# Substitutions in a minibinder against a Bacteroidota DUF2384 domain

The binder covers a largely helical surface of a DUF2384 domain-containing protein from Bacteroidota, where nonpolar side chains lie among polar residues and adjoining loops. It is a 67-residue minibinder that meets this surface mainly with a strand and a helix. All structures and changes in binding are computational predictions, not measurements.

Target sequence: MKIIKNGISKTYLEVLKKATSLDYDSLAGALSVTRATLINKKGTEKFSGQISERIVSLADLYSFGYEVFEDKDRFNKWMFIPNQALGGLAPFDIVDNYYGREEIRSLIGRVAYGVYS

Starting binder: DVEITISEYEGDDHWRLEFRADGRVVRFEVRREKNLYYVTFPDFGEFIVEDFEELIEVAFFIMRLLR

The predicted pose of the binder on its target:
Amino acid sequence: MKIIKNGISKTYLEVLKKATSLDYDSLAGALSVTRATLINKKGTEKFSGQISERIVSLADLYSFGYEVFEDKDRFNKWMFIPNQALGGLAPFDIVDNYYGREEIRSLIGRVAYGVYS
Amino acid sequence: DVEITISEYEGDDHWRLEFRADGRVVRFEVRREKNLYYVTFPDFGEFIVEDFEELIEVAFFIMRLLR
Repeated sequence: MKIIKNGISKTYLEVLKKATSLDYDSLAGALSVTRATLINKKGTEKFSGQISERIVSLADLYSFGYEVFEDKDRFNKWMFIPNQALGGLAPFDIVDNYYGREEIRSLIGRVAYGVYS
Repeated sequence: DVEITISEYEGDDHWRLEFRADGRVVRFEVRREKNLYYVTFPDFGEFIVEDFEELIEVAFFIMRLLR
């Protein structure tokens, strides 16, 4: 994927936003940027490499969740539901950093192996 | 194994494309204007990409994201 070389355009962000039903405030939080940073970007303008990687990482996490849950809306809601495995935090409360996303991915994986069998 | 076909052609600057991967088909429209591609996906509206390679990448992104 050429994202690492050149960054990605706002088009990818808009696709992610529509799929996840997140508003700009939530996306900005998840990506550790300001709302203005996301909104002021024009459709063909590219985000920095660092922001681009965060967008791809967030998308990859949601894609995995969608695959496991087989229900986009249920996974989208699950991201906001407090979870005992996370000490009572919702997955979305910890999504803004690499270690949080890895913990969420692990939790999704446990759903894949145990809960639906 | 990914296949991309033009399912319908409506002039020099407007296409309908089919994107087939893993037994799935996504159909979308592409309009070219001033060296930009305006891509319309069902339920997503219109997006802008700079070239055909990016169009293909965005289509894959959508297919993977939405299963």

Substituted positions always belong to the binder. The starting design is the first running best.

## 1. Positions 58 and 65

Carrying V to E at position 58 and L to I at position 65, the binder is predicted to interact more weakly than the running best. Helix residue V58 originally rests on target T11 and Y12, and L65 on target V15, L16, A19, S63 and Y66. The variant has no reliable pose; burying a charge at 58 is one possible cause.

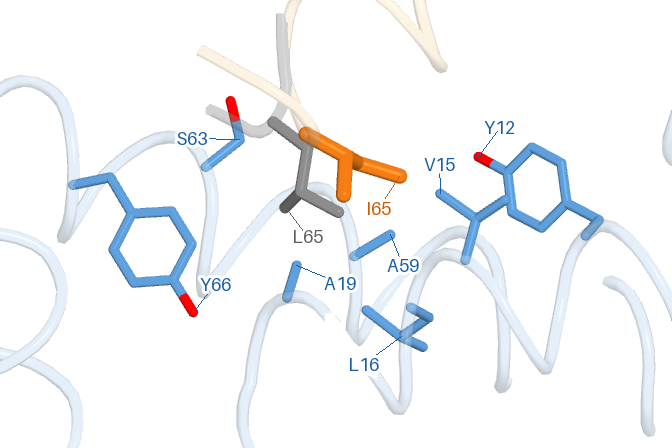
L to I at position 65 near target V15, A19 and Y66, with old side chains gray, new ones orange and target residues blue. The close-ups each come from a single predicted structure, whose polar contacts are dashed; the discussion ignores those that don't recur across predictions.

## 2. Position 57

If N replaces E at position 57, the variant should come out ahead of the running best. This helix residue gives up a hydrogen bond to target Y12 and now only grazes it. Binder L65 and L66 gain contacts with target A59 and Y66, respectively, while I48 loses its hold on target T11 and T44. These mixed changes do not readily explain the gain. N57 is retained.

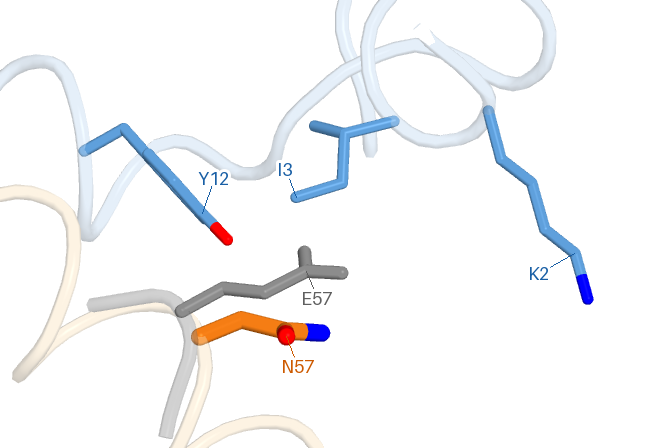
E to N at position 57 near target K2, I3 and Y12.

## 3. Position 48

With I to P at position 48, the modelled grip on the target tightens. In the strand, I48 only brushes target T11, whereas P48 makes a backbone hydrogen bond to it and lies against target G43 and T44. Binder F47 also gains contact with target E14 and V15. Proline's ring may hold the backbone in a suitable shape. P48 is retained.

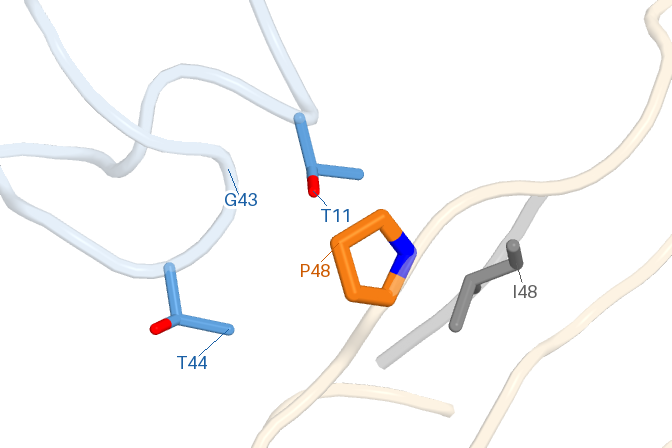
I to P at position 48 near target T11, G43 and T44.

## 4. Positions 44 and 64

Applied to the running best, F to L at position 44 and R to P at position 64 favor predicted binding. The smaller strand residue L44 keeps target K18 and A19 but releases V15, which binder F41 and V58 now reach. In the helix, P64 loses arginine's contact with target M1 and its backbone hydrogen bond to target S63. Repacking around target V15 may help, though neither substitution is isolated. Both are retained.

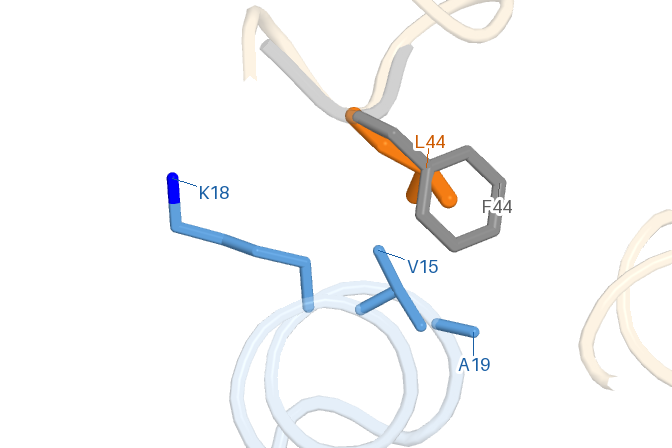
F to L at position 44 near target V15, K18 and A19.

## 5. Positions 19 and 60

The computed effect of F to Y at position 19 and F to A at position 60 is about neutral. Strand position 19 has no stable target contact in either form, and A60 loses only the helix's glancing touch on target M1. Neither is kept.

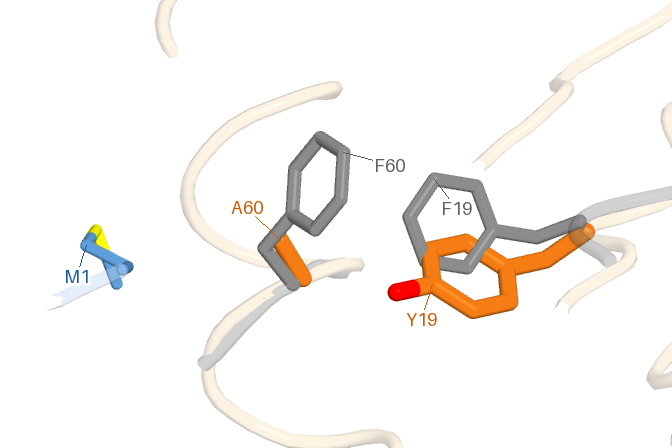
F to A at position 60 and F to Y at position 19, with target M1.

## 6. Positions 44 and 49

Relative to the running best, L to F at position 44 and V to I at position 49 make the predicted interaction weaker. F44 covers target K18 and A19, as leucine does, and I49 stays marginal near target T44. However, binder F41, F47 and V58 lose target V15, K18 and T11, respectively. The extra bulk in the strand may displace these neighbors.

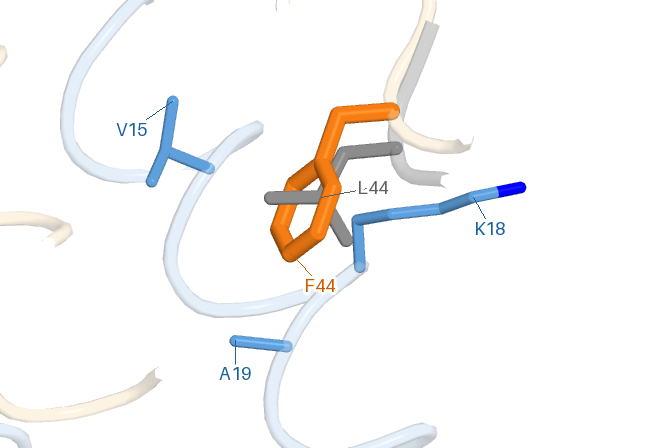
L to F at position 44 near target V15, K18 and A19.

## 7. Positions 57 and 62

Carrying N to L at position 57 and I to T at position 62, the binder forms a far weaker modelled interaction. L57 remains peripheral, near target I3. T62 keeps target V15 but trades A19 for Y12, and binder V58 loses target T11, Y12 and V15. A hydroxyl probably suits this nonpolar patch poorly, although L57 may contribute.

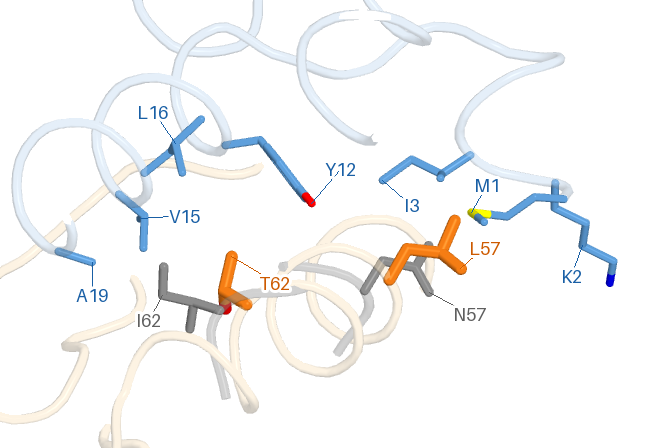
I to T at position 62 and N to L at position 57 near target I3, Y12, V15 and A19.

## 8. Positions 48 and 54

A variant with P to G at position 48 and E to R at position 54 should fall far behind the running best. P48 holds target T11, G43 and T44, and helix residue E54 hydrogen-bonds to target S9. No dependable pose emerges after substitution. A more flexible strand, the charge reversal or both could be responsible.

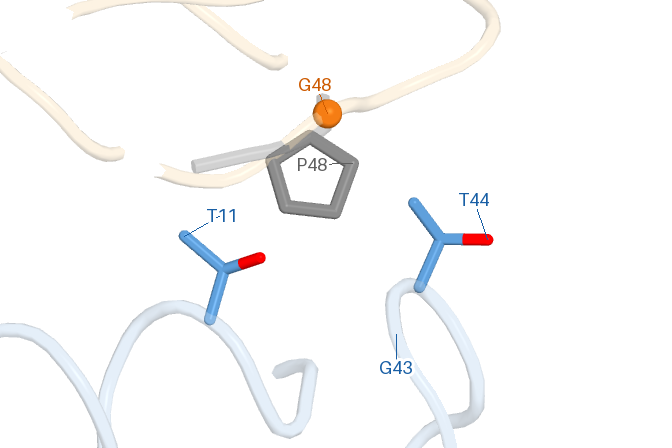
P to G at position 48, overlaid on the earlier pose, near target T11, G43 and T44.

## 9. Positions 62 and 65

With I to L at position 62 and L to P at position 65, the predicted grip loosens greatly. L62 keeps target V15 but loses A19. P65 touches target E70 instead of A19, Y62, S63 and Y66, and the backbone hydrogen bond to target K72 disappears. Proline lacks leucine's reach and may distort the end of the helix.

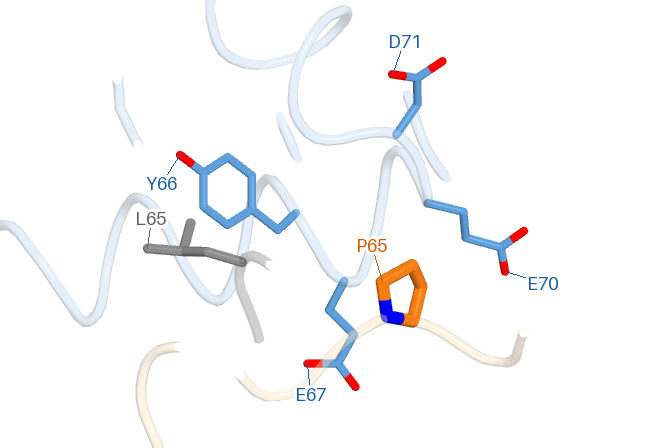
L to P at position 65, with the old binder overlaid on the new pose, near target Y66, E67, E70 and D71.

## 10. Position 8

Applied to the running best, E to P at position 8 is roughly neutral for computed binding. Neither residue makes lasting target contact from this first strand, and E8 stays.

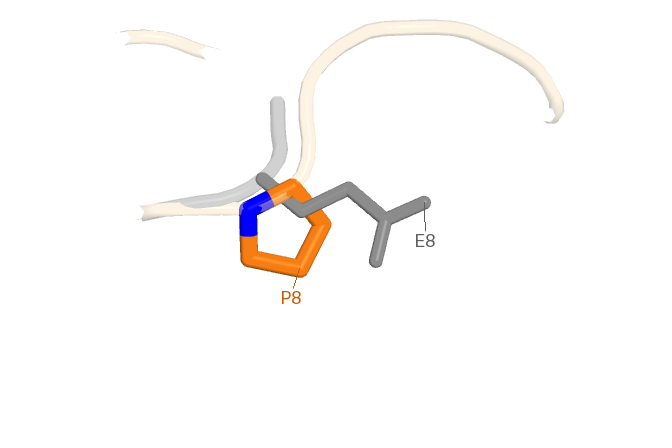
E to P at position 8, with no target residue close enough to draw.

## 11. Position 7

The predicted effect of S to R at position 7 is about neutral. Despite its length and charge, arginine finds no steady target partner from the first strand, just as serine finds none. S7 stays.

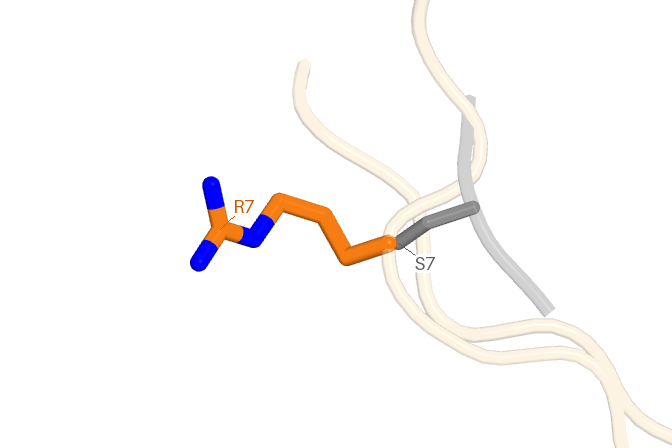
S to R at position 7, with no target residue close enough to draw.

## 12. Position 67

Relative to the running best, R to N at position 67 leaves the modelled interaction essentially unchanged. The terminal arginine skims target K72, and asparagine skims target Y66 and K72. Such light contacts probably contribute little, and the substitution is not adopted here.

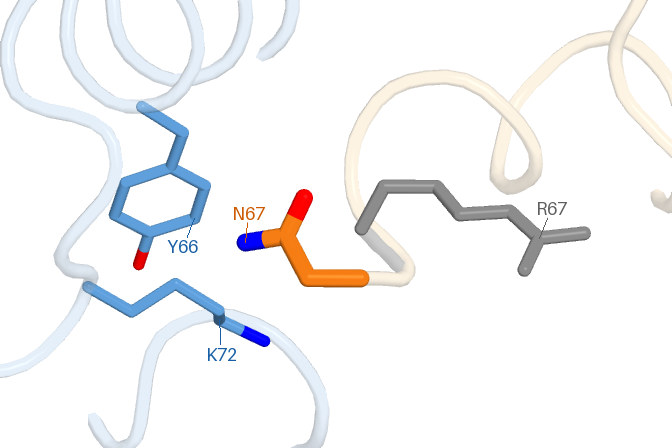
R to N at position 67 near target Y66 and K72.

## 13. Positions 53 and 61

Carrying E to S at position 53 and F to W at position 61, the binder is expected to bind far more weakly. Helix position 53 makes no steady target contact. F61 sits among target Y12, V15, L16, I55, V56 and A59; W61 loses V56, while binder V58 and I62 lose target V15 and A19, respectively. The larger ring probably overfills this hydrophobic pocket.

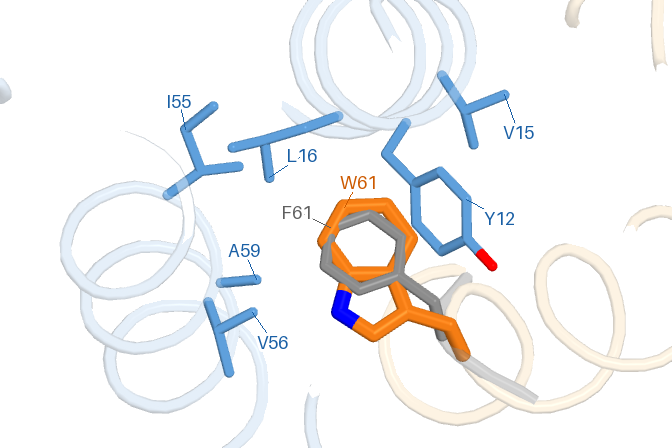
F to W at position 61 among target Y12, V15, L16, I55, V56 and A59.

## 14. Positions 47 and 65

With F to N at position 47 and L to P at position 65, the variant should rank far behind the running best. F47 spans target T11, E14, V15 and K18, and L65 anchors the helix beside target Y62 and Y66. The variant yields no credible pose, plausibly because two large hydrophobic contacts are removed together.

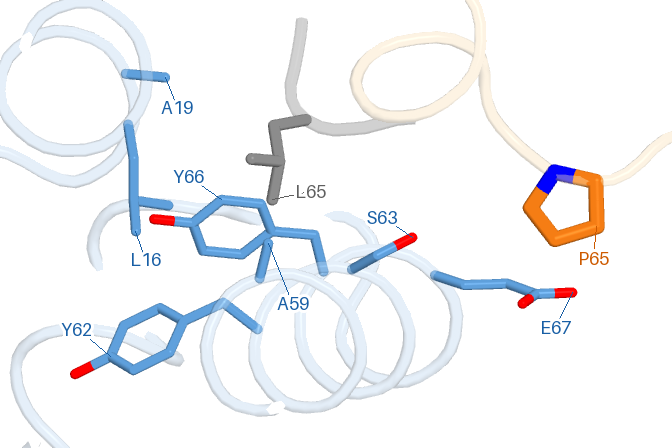
L to P at position 65, overlaid on the earlier pose, near target A19, Y62, S63 and Y66.

## 15. Positions 17, 41 and 67

With L to V at position 17, F to I at position 41 and R to N at position 67, the computed grip tightens. Strand position 17 remains without steady target contact, strand residue I41 meets target V15 as phenylalanine does, and N67 grazes target K72. The contacts do not explain the gain, but N67 is neutral alone, which points toward the strand substitutions. All three are retained.

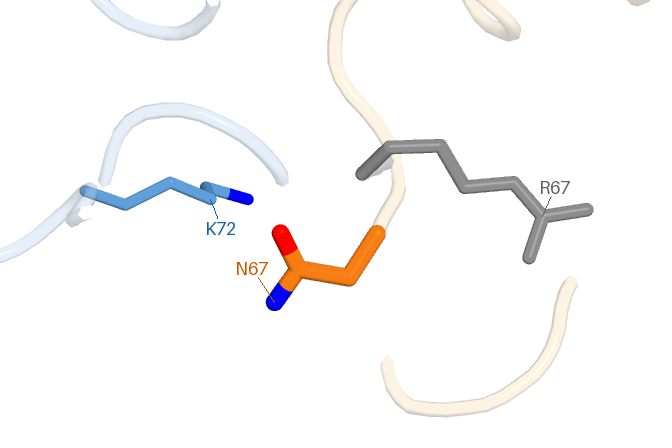
R to N at position 67 near target K72.

## 16. Position 41

Applied to the running best, I to M at position 41 disfavors predicted binding. Methionine scarcely reaches target V15, and binder F47 loses target K18. The branched, less flexible isoleucine may fill this space more snugly.

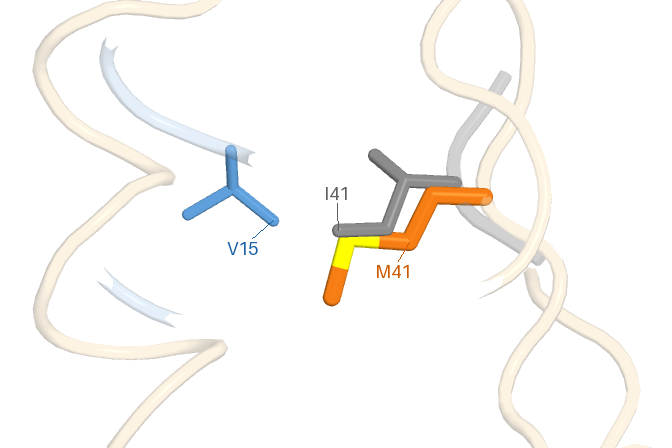
I to M at position 41 near target V15.

## 17. Position 50

The modelled effect of E to D at position 50 is about neutral. Both acidic loop residues lie against target T44 and hydrogen-bond to it, so either length appears adequate. E50 stays.

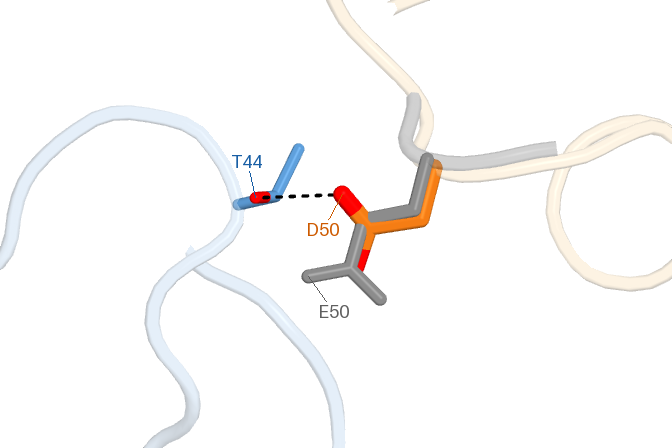
E to D at position 50 near target T44.

## 18. Positions 36 and 43

Relative to the running best, L to I at position 36 and D to K at position 43 make the predicted interaction neither clearly stronger nor weaker. I36 loses the strand's faint contact with target T44, and loop position 43 has no stable target partner with either charge. Neither is kept.

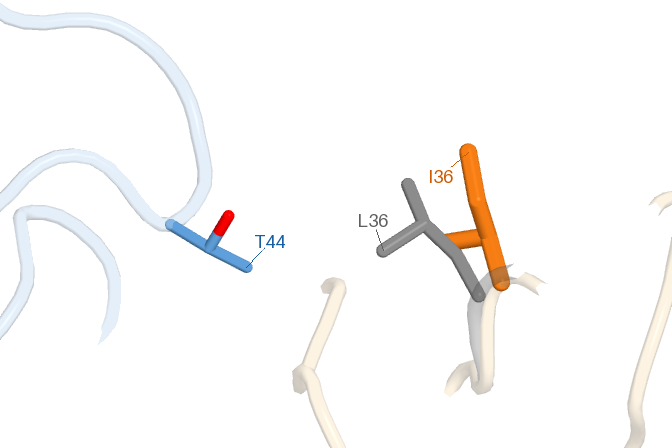
L to I at position 36 near target T44.

## 19. Positions 47, 58 and 64

Carrying F to Y at position 47, V to I at position 58 and P to T at position 64, the binder forms a far weaker computed interaction. Y47 loses target K18 and I58 loses target V15. T64 gains a backbone hydrogen bond to target S63, but binder L65 loses target Y62 and S63, and binder I62 loses target A19. Small additions may crowd a close fit, although no single substitution can be blamed.

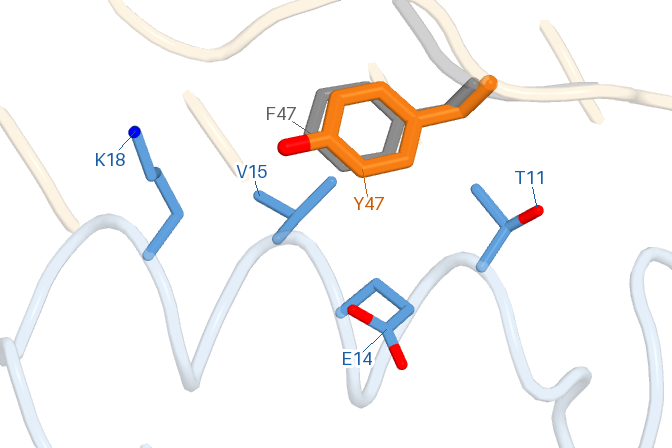
F to Y at position 47 near target T11, E14, V15 and K18.

## What the predictions favor

The best design is variant 15, with V17, I41, L44, P48, N57, P64 and N67. It is predicted to bind far better than the start, with a confidently modelled interface.

Final binder: DVEITISEYEGDDHWRVEFRADGRVVRFEVRREKNLYYVTIPDLGEFPVEDFEELINVAFFIMPLLN

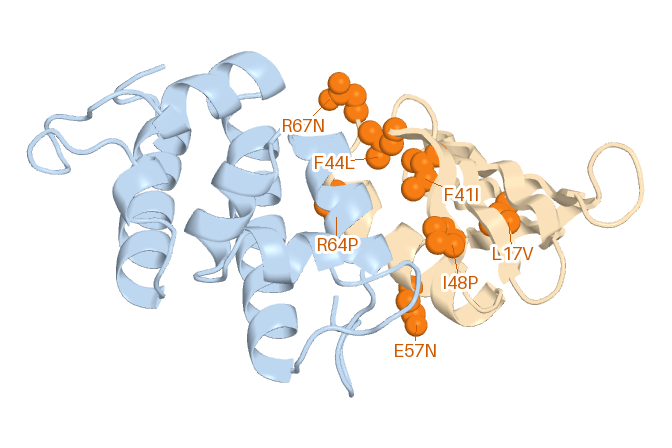
The final complex, with the target pale blue, the binder pale orange and side chains that differ from the start as orange spheres.

The predictions favor closely fitted hydrophobic side chains around target V15. Binder F61 fills the pocket lined by target Y12, L16, I55, V56 and A59, flanked by V58 and I62, while binder L65 reaches target Y62 and Y66. From the strands, I41, L44 and F47 together cover target V15, K18 and A19.

At the edge, the predictions favor proline at 48 against target T11, G43 and T44, and asparagine over glutamate at 57. Either acidic residue at 50 can hydrogen-bond to target T44, and binder E54 does so with target S9. Binder positions 7, 8 and 67 tolerate the changes tried.

Methionine at 41 is disfavored. Variants with extra bulk at 44, 58 or 61, polar residues at 47, 58 or 62, glycine at 48 or proline at 65 also score worse and are best avoided, though each of these changes appears only in combination.